# Side-chain edits in a nanobody against a bacterial GntR family regulator

The site on this bacterial GntR family transcriptional regulator poses a problem of mixed chemistry. Its helices present small alanines and valines among arginines and acidic residues, so a binder must cover shallow nonpolar surface while accommodating charges of both signs.

Target sequence: LYTMQTLSIIEGAATALSAPLIGPADVARARAVNAEMRDCLTHFDPVRFTQLNQDFHSVLFEHCPNPHILDLVHRGWNRLASLRSSTFRFAPGRAHESVDEHEELLQLIESGAGADEIERAA

Starting nanobody: QVQLAESGGGLVQPGGSLRLSCSASGGFDSIYFMGWYRQAPGKQRELVASIISGSRVETNYADSVKGRFTISRDNVEKRVYLEMNNLKPEDTAVYYCNAYRGGRDYWGQGTQVTVSS

Predicted structure:
Amino acid sequence: LYTMQTLSIIEGAATALSAPLIGPADVARARAVNAEMRDCLTHFDPVRFTQLNQDFHSVLFEHCPNPHILDLVHRGWNRLASLRSSTFRFAPGRAHESVDEHEELLQLIESGAGADEIERAA
Amino acid sequence: QVQLAESGGGLVQPGGSLRLSCSASGGFDSIYFMGWYRQAPGKQRELVASIISGSRVETNYADSVKGRFTISRDNVEKRVYLEMNNLKPEDTAVYYCNAYRGGRDYWGQGTQVTVSS
Repeated sequence: LYTMQTLSIIEGAATALSAPLIGPADVARARAVNAEMRDCLTHFDPVRFTQLNQDFHSVLFEHCPNPHILDLVHRGWNRLASLRSSTFRFAPGRAHESVDEHEELLQLIESGAGADEIERAA
Repeated sequence: QVQLAESGGGLVQPGGSLRLSCSASGGFDSIYFMGWYRQAPGKQRELVASIISGSRVETNYADSVKGRFTISRDNVEKRVYLEMNNLKPEDTAVYYCNAYRGGRDYWGQGTQVTVSS
């Protein structure tokens, strides 16, 4: 459980550090991944949804200037992939919330929100 | 595996119109992001318009082309279009069709649009 919490913290930091370098093309790509995630909810596949969630955050992390944070994220994803898939399977309302939260995060990035606000939202 | 082909470029006078077309092979129905980029001489490639498919279609435009350009997608013909109206000399560029799928960008070869009197 603390491993999942740690991963969530690292993901937030990676997003916040990347955000000033994210351009409109990156936001549009992330939004397209999120649209695919939304469509996934109609014939829900938790494993595919988890992969798409990682793809979404990978678009946003692309510009993170700290490679050590990215390494920790990728190690955490590799270690916890099946647990995250199981979480979505047993709590599908969380999957719906994730899609909505992703759109809120993208709007914050588009508006130029500060690193603290982006980190908290991520 | 995704292959993109552009058409419709050419020479046009200021104020004129062109329609660019992009056909996609290799899984058009699974592509959620398609867009048009352009690259003018001496400038970086920039996103001009994008269309995101899904339960709700969303479009986005660069500020410089809002109100003049329209992106659309035809899922039956498996094409994406860029309608360019009220063209200006600064719209002169090579226009590229783009698709994003599976963490990868796919690009067409580009089509030249020249706006000159």

All structures and binding changes came from a computational model, and none was measured. Residues are numbered sequentially along each chain, without an antibody numbering scheme.

Initially, the binder's Y32 and F33 (CDR1) and I52 (CDR2) surrounded target A32, while its Y100 and D105 (CDR3) met target R29. Framework L47 rested on target A25. Each trial edited the best binder so far, termed the parent sequence, and was compared with it.

## 1. Y100D

Y100D, placed in the parent sequence, shifted predicted binding sharply for the worse and was dropped. The CDR3 tyrosine had lain against target R29 and V59, whereas the variant could not be placed reliably. Aspartate might complement arginine, but probably offered too little nonpolar surface.

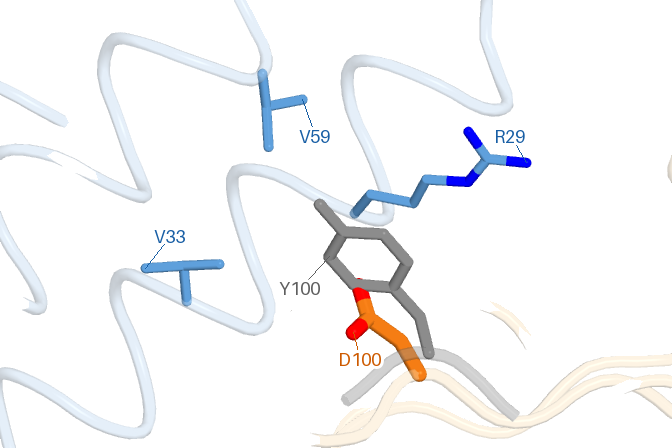
Y100D near target R29, V33 and V59, with the old side chain gray, the new one orange and target residues blue. Only one of the repeated predictions is pictured each time, with dashes for its possible hydrogen bonds; a bond that most other predictions lack is treated as absent in the text.

## 2. Y32H+F33Y+Y100W

Given Y32H+F33Y+Y100W, predicted binding dropped steeply, and the parent sequence was kept. The original rings had covered target residues from A28 to D39, as well as V59. No dependable pose remained, and no single edit could be blamed.

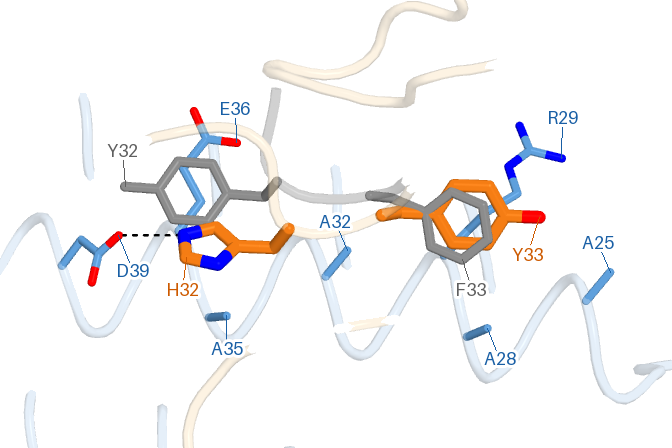
Y32H and F33Y near target A28, R29, A32 and D39.

## 3. Y32F+F33Y+D105Y

Introducing Y32F+F33Y+D105Y severely impaired modelled binding, and the set was discarded. It removed both the hydroxyl available to bond with target D39 and the carboxylate paired with target R29. Either loss could have mattered, but the uncertain pose left this unresolved.

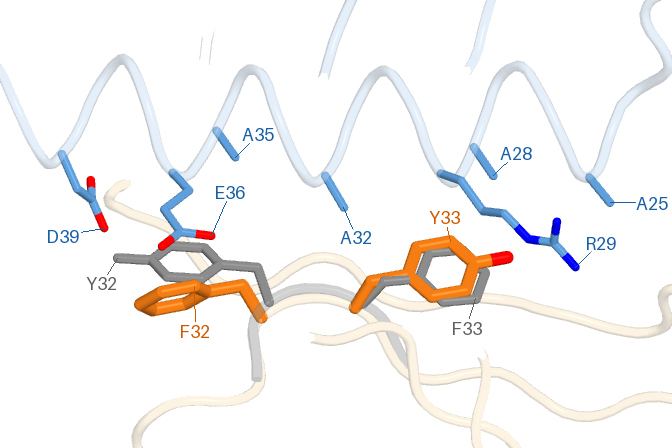
Y32F and F33Y near target R29, A32, E36 and D39.

## 4. E58R

E58R shifted computed binding very unfavorably and was not retained. The CDR2 glutamate had only grazed target R31, yet the variant had no reliable pose. Repulsion between the two arginines was a plausible cause.

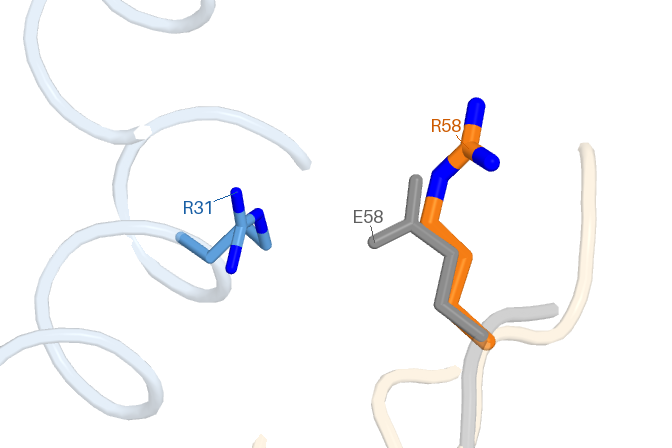
E58R near target R31.

## 5. F33W

With F33W, predicted binding fell markedly, so phenylalanine stayed. Its ring had fitted against target A28, R29 and A32. No convincing complex emerged with tryptophan, whose double ring may have been too bulky against the helix.

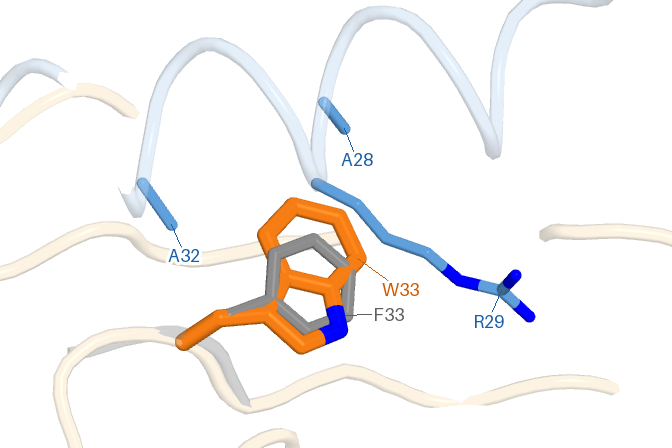
F33W near target A28, R29 and A32.

## 6. Y32L

Y32L greatly impaired expected binding and was rejected. The tyrosine had stretched across target A32, A35 and E36 and hydrogen-bonded to D39. Leucine, which left the pose uncertain, presumably lacked the reach and polar tip to do both.

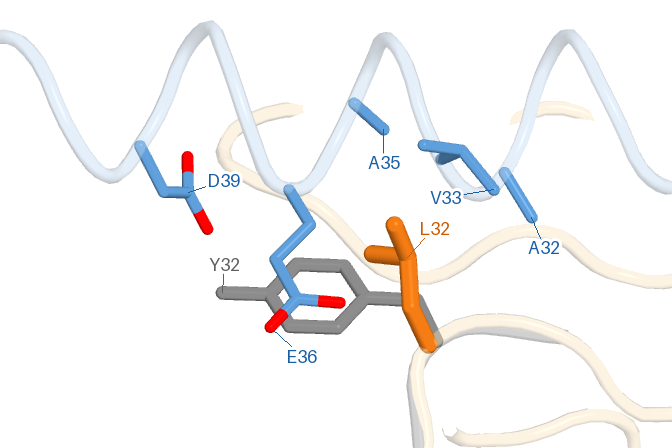
Y32L near target A32, A35, E36 and D39.

## 7. Y32H+I52W+Y100R

Y32H+I52W+Y100R moved predicted binding strongly downward, and the parent sequence stood. The binder's I52 had nestled against target A28, R31 and A32, where tryptophan might crowd, and the new arginine risked repelling target R29. Without a trustworthy pose, these effects could not be separated from that of Y32H.

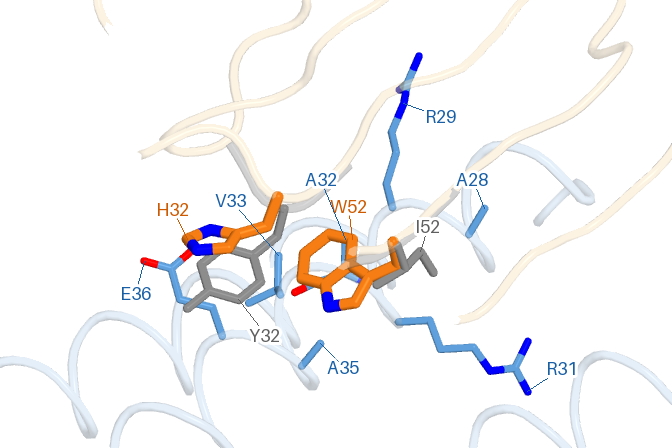
I52W and Y32H near target A28, R31, A32 and E36.

## 8. G103L

Given G103L, predicted binding rose substantially, and the variant became the parent sequence. The CDR3 glycine had made no lasting contact, whereas leucine settled against target D55 and S58. It probably extended the buried surface, since even polar residues offer carbon atoms to pack against.

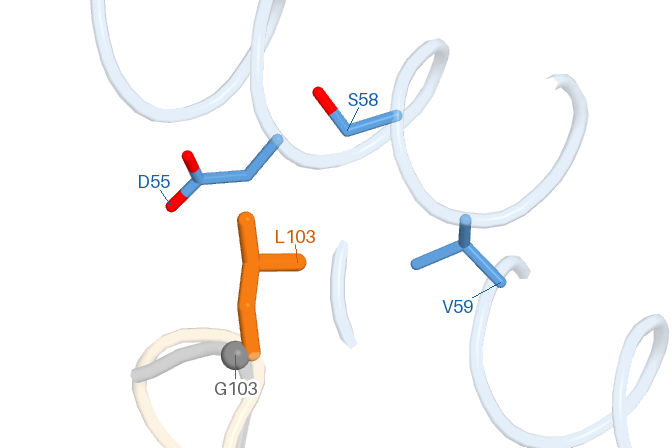
G103L near target D55, S58 and V59.

## 9. F33H+I52V+Y100N

When introduced, F33H+I52V+Y100N badly impaired computed binding and was set aside. Side chains that had covered target A28, R29, R31, A32 and V59 became smaller or more polar. Their combined loss of nonpolar surface may explain why no reliable pose was found.

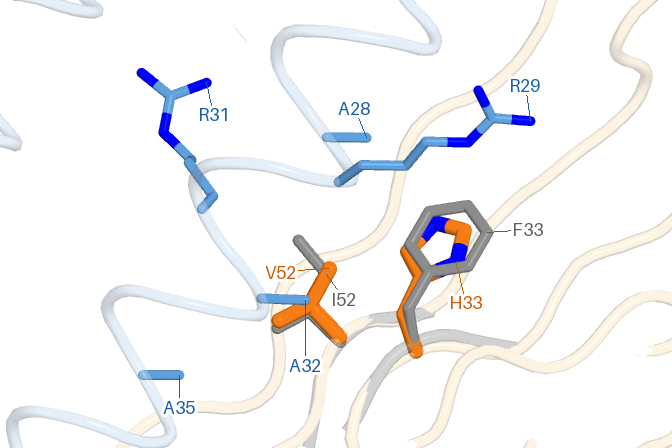
I52V and F33H near target A28, R29, R31 and A32.

## 10. S30E+F33Y+Y100F

S30E+F33Y+Y100F shifted predicted binding favorably, and all three edits entered the parent sequence. The binder's Y33 kept target A28 and R29, gave up A32 and formed a hydrogen bond to R29, as did binder N98. F100 preserved the packing on target R29 and V59, while E30 merely brushed target E36, where serine had made no regular contact.

The binder's L47 lost target A25, and its L103 lost target S58. Better hydrogen bonding around R29 may have outweighed these losses, although no edit was tested alone.

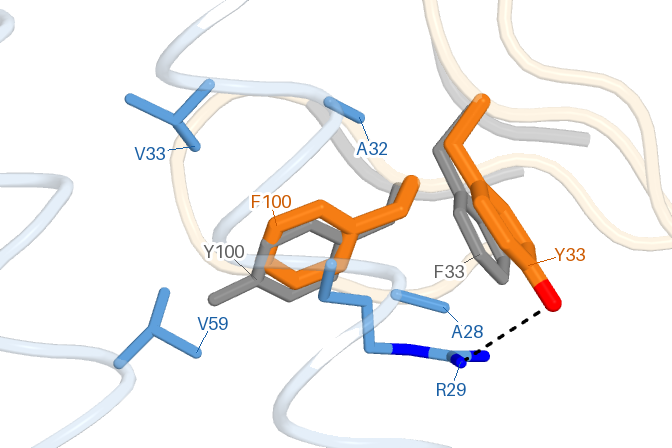
F33Y and Y100F near target A28, R29, A32 and V59.

## 11. Y33D

With Y33D, modelled binding dropped sharply, and tyrosine was retained. The ring's contacts with target A28 and R29 gave way to an undetermined pose. As at binder position 100, a short acid apparently could not replace a ring beside this arginine.

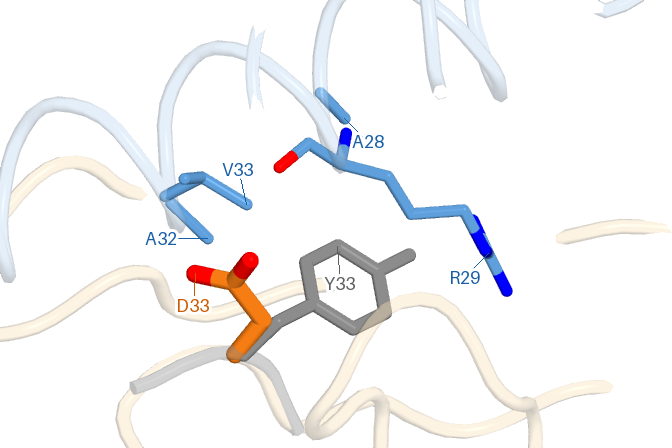
Y33D near target A28, R29, A32 and V33.

## 12. Y32V

Y32V strongly impaired predicted binding and was not kept. Valine still touched target A32 and E36 but lost A35 and D39, hydrogen bond included, probably because it was too short. Binder N98 also released target R29. New contacts from binder Y37 to target A25 and from the binder's S55 backbone to target D39 did not compensate.

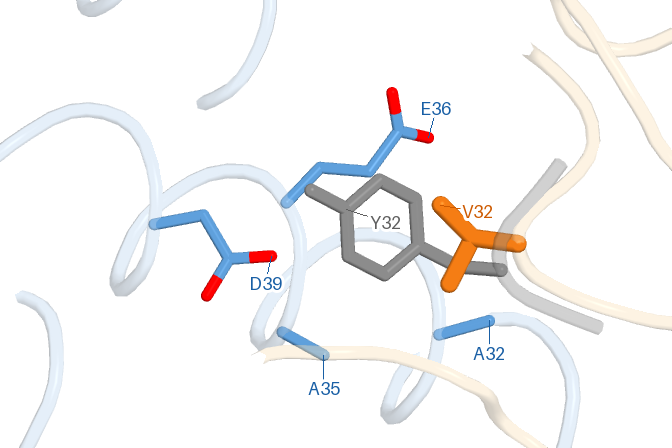
Y32V near target A32, A35, E36 and D39.

## 13. Y32I

Y32I shifted expected binding far downward and was discarded. Isoleucine held target A35 and E36 but neither A32 nor D39. Binder S55 bonded to D39 instead and Y37 reached target A25, while target R29 lost its Y33 packing and N98 hydrogen bond. Replacing Y32 thus seemed to unsettle the wider interface.

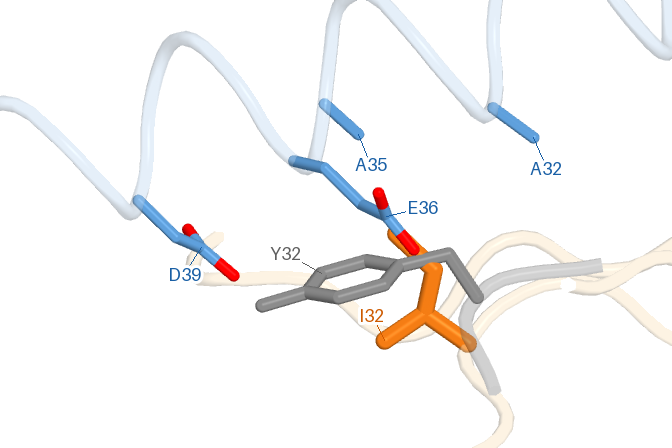
Y32I near target A32, A35, E36 and D39.

## 14. Y32N+Y33D+L103V

Given Y32N+Y33D+L103V, predicted binding fell steeply, leaving the parent sequence in place. Both CDR1 rings were removed, the side chain on target D55 was shortened, and no credible pose resulted. Y33D had been highly unfavorable alone, so the other edits could not be judged.

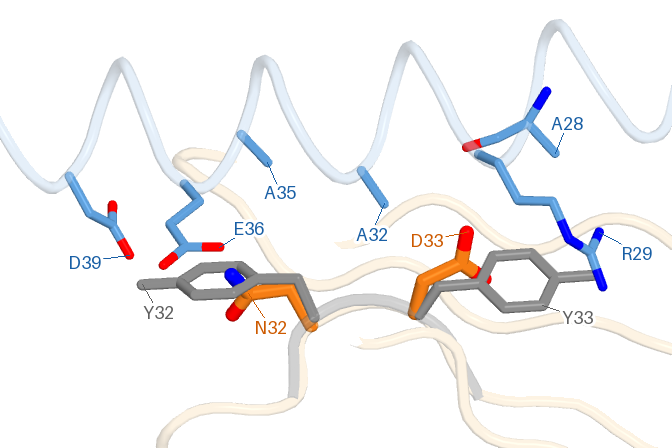
Y32N and Y33D near target R29, A32, E36 and D39.

## 15. D105E

D105E severely impaired computed binding and was rejected. Aspartate had formed a salt bridge with target R29, but glutamate found no stable partner, and binder F100 lost target V59. Because the charge was unchanged, the extra methylene probably spoiled the geometry.

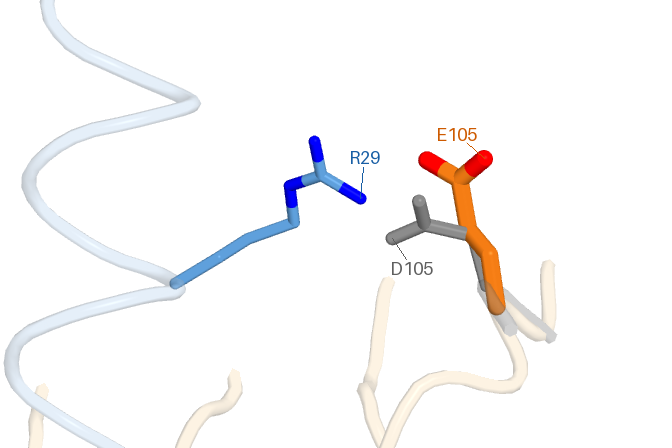
D105E near target R29.

## 16. R56S+V57Q+G102R

R56S+V57Q+G102R left predicted binding about where it was and was not adopted. None of these CDR2 and CDR3 positions engaged the target consistently before or after, which may explain the tolerance. Binder L103 regained target S58 without evident benefit.

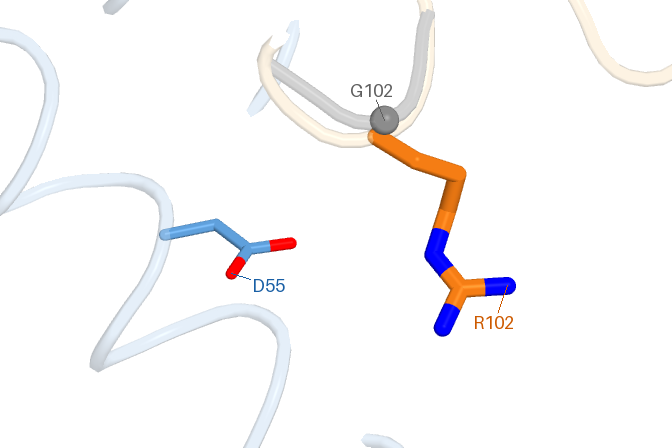
G102R near target D55.

## 17. Y33I+S53N+F100L

With Y33I+S53N+F100L, modelled binding dropped heavily, and the parent sequence was kept. Both rings on target R29 became aliphatic, while binder S53 had only skimmed target A35. The pose became unreliable, possibly because flat rings suit arginine better, though the edits were not separated.

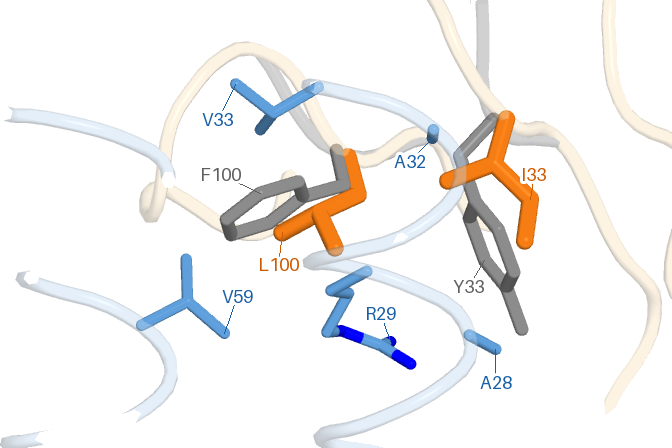
Y33I and F100L near target A28, R29 and V59.

## 18. S53W+G54K+S55N

Introducing S53W+G54K+S55N greatly impaired predicted binding, and the set was dropped. In CDR2, K54 turned a glancing contact with target D39 into packing and a salt bridge, but W53 and N55 lost the light contacts with target A35, R38 and D39. Binder Y32 also lost target A32, and binder N98 its bond to target R29. The new ion pair apparently could not offset these disturbances.

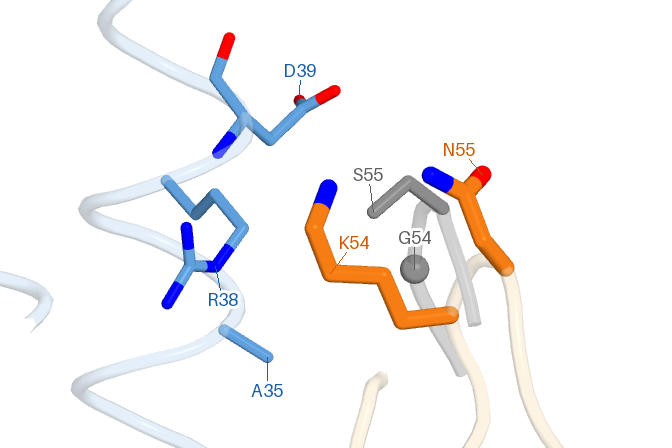
G54K and S55N near target A35, R38 and D39.

## 19. S55L

S55L left expected binding essentially unchanged and was not carried forward. Where serine had grazed target R38 and D39, leucine packed against R38 and bonded to D39 through its backbone. Binder L103 also recovered target S58. These added contacts did not explain the level outcome.

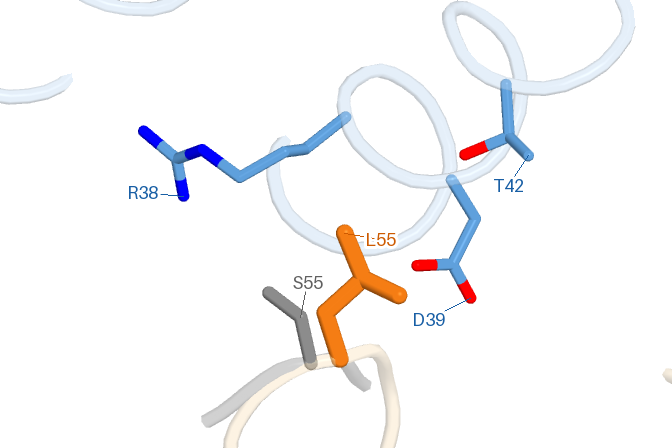
S55L near target R38, D39 and T42.

## The final design and what the target favors

The best design carried S30E+F33Y+Y100F+G103L. Its predicted binding was far better than at the start, with moderate confidence in the modelled interface.

Final nanobody: QVQLAESGGGLVQPGGSLRLSCSASGGFDEIYYMGWYRQAPGKQRELVASIISGSRVETNYADSVKGRFTISRDNVEKRVYLEMNNLKPEDTAVYYCNAFRGLRDYWGQGTQVTVSS

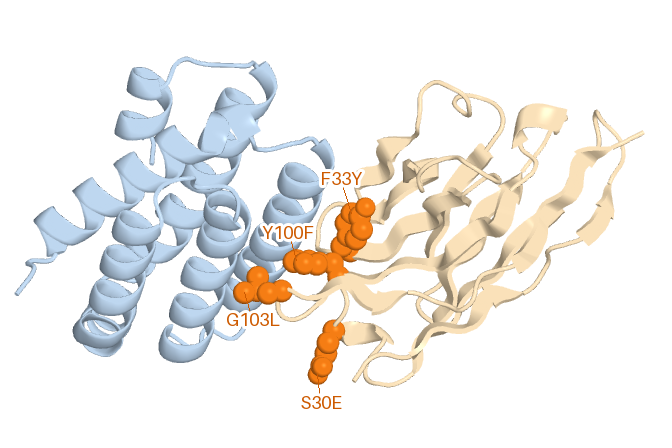
The final complex, with the target pale blue, the binder pale orange and side chains differing from the start as orange spheres.

The predictions favored a binder organized around target R29. Binder positions 33 and 100 suited six-membered aromatic rings, with Y33 also reaching target A28 and F100 reaching target V59. Binder Y33, Y37 and N98 hydrogen-bonded to R29, and the salt bridge called for aspartate at 105.

Along the same helix, the predictions favored tyrosine at binder position 32, spanning target A32 to D39. Binder I52 covered target R31 and A32, although it was never varied alone. Leucine at binder position 103, against target D55, gave the only predicted gain traceable to one edit.

The predictions disfavored aliphatic residues at binder position 32, tryptophan at 33, aspartate at 33 or 100, glutamate at 105 and arginine at 58. Extra CDR2 contacts with target R38 and D39 brought no predicted gain in the variants tried.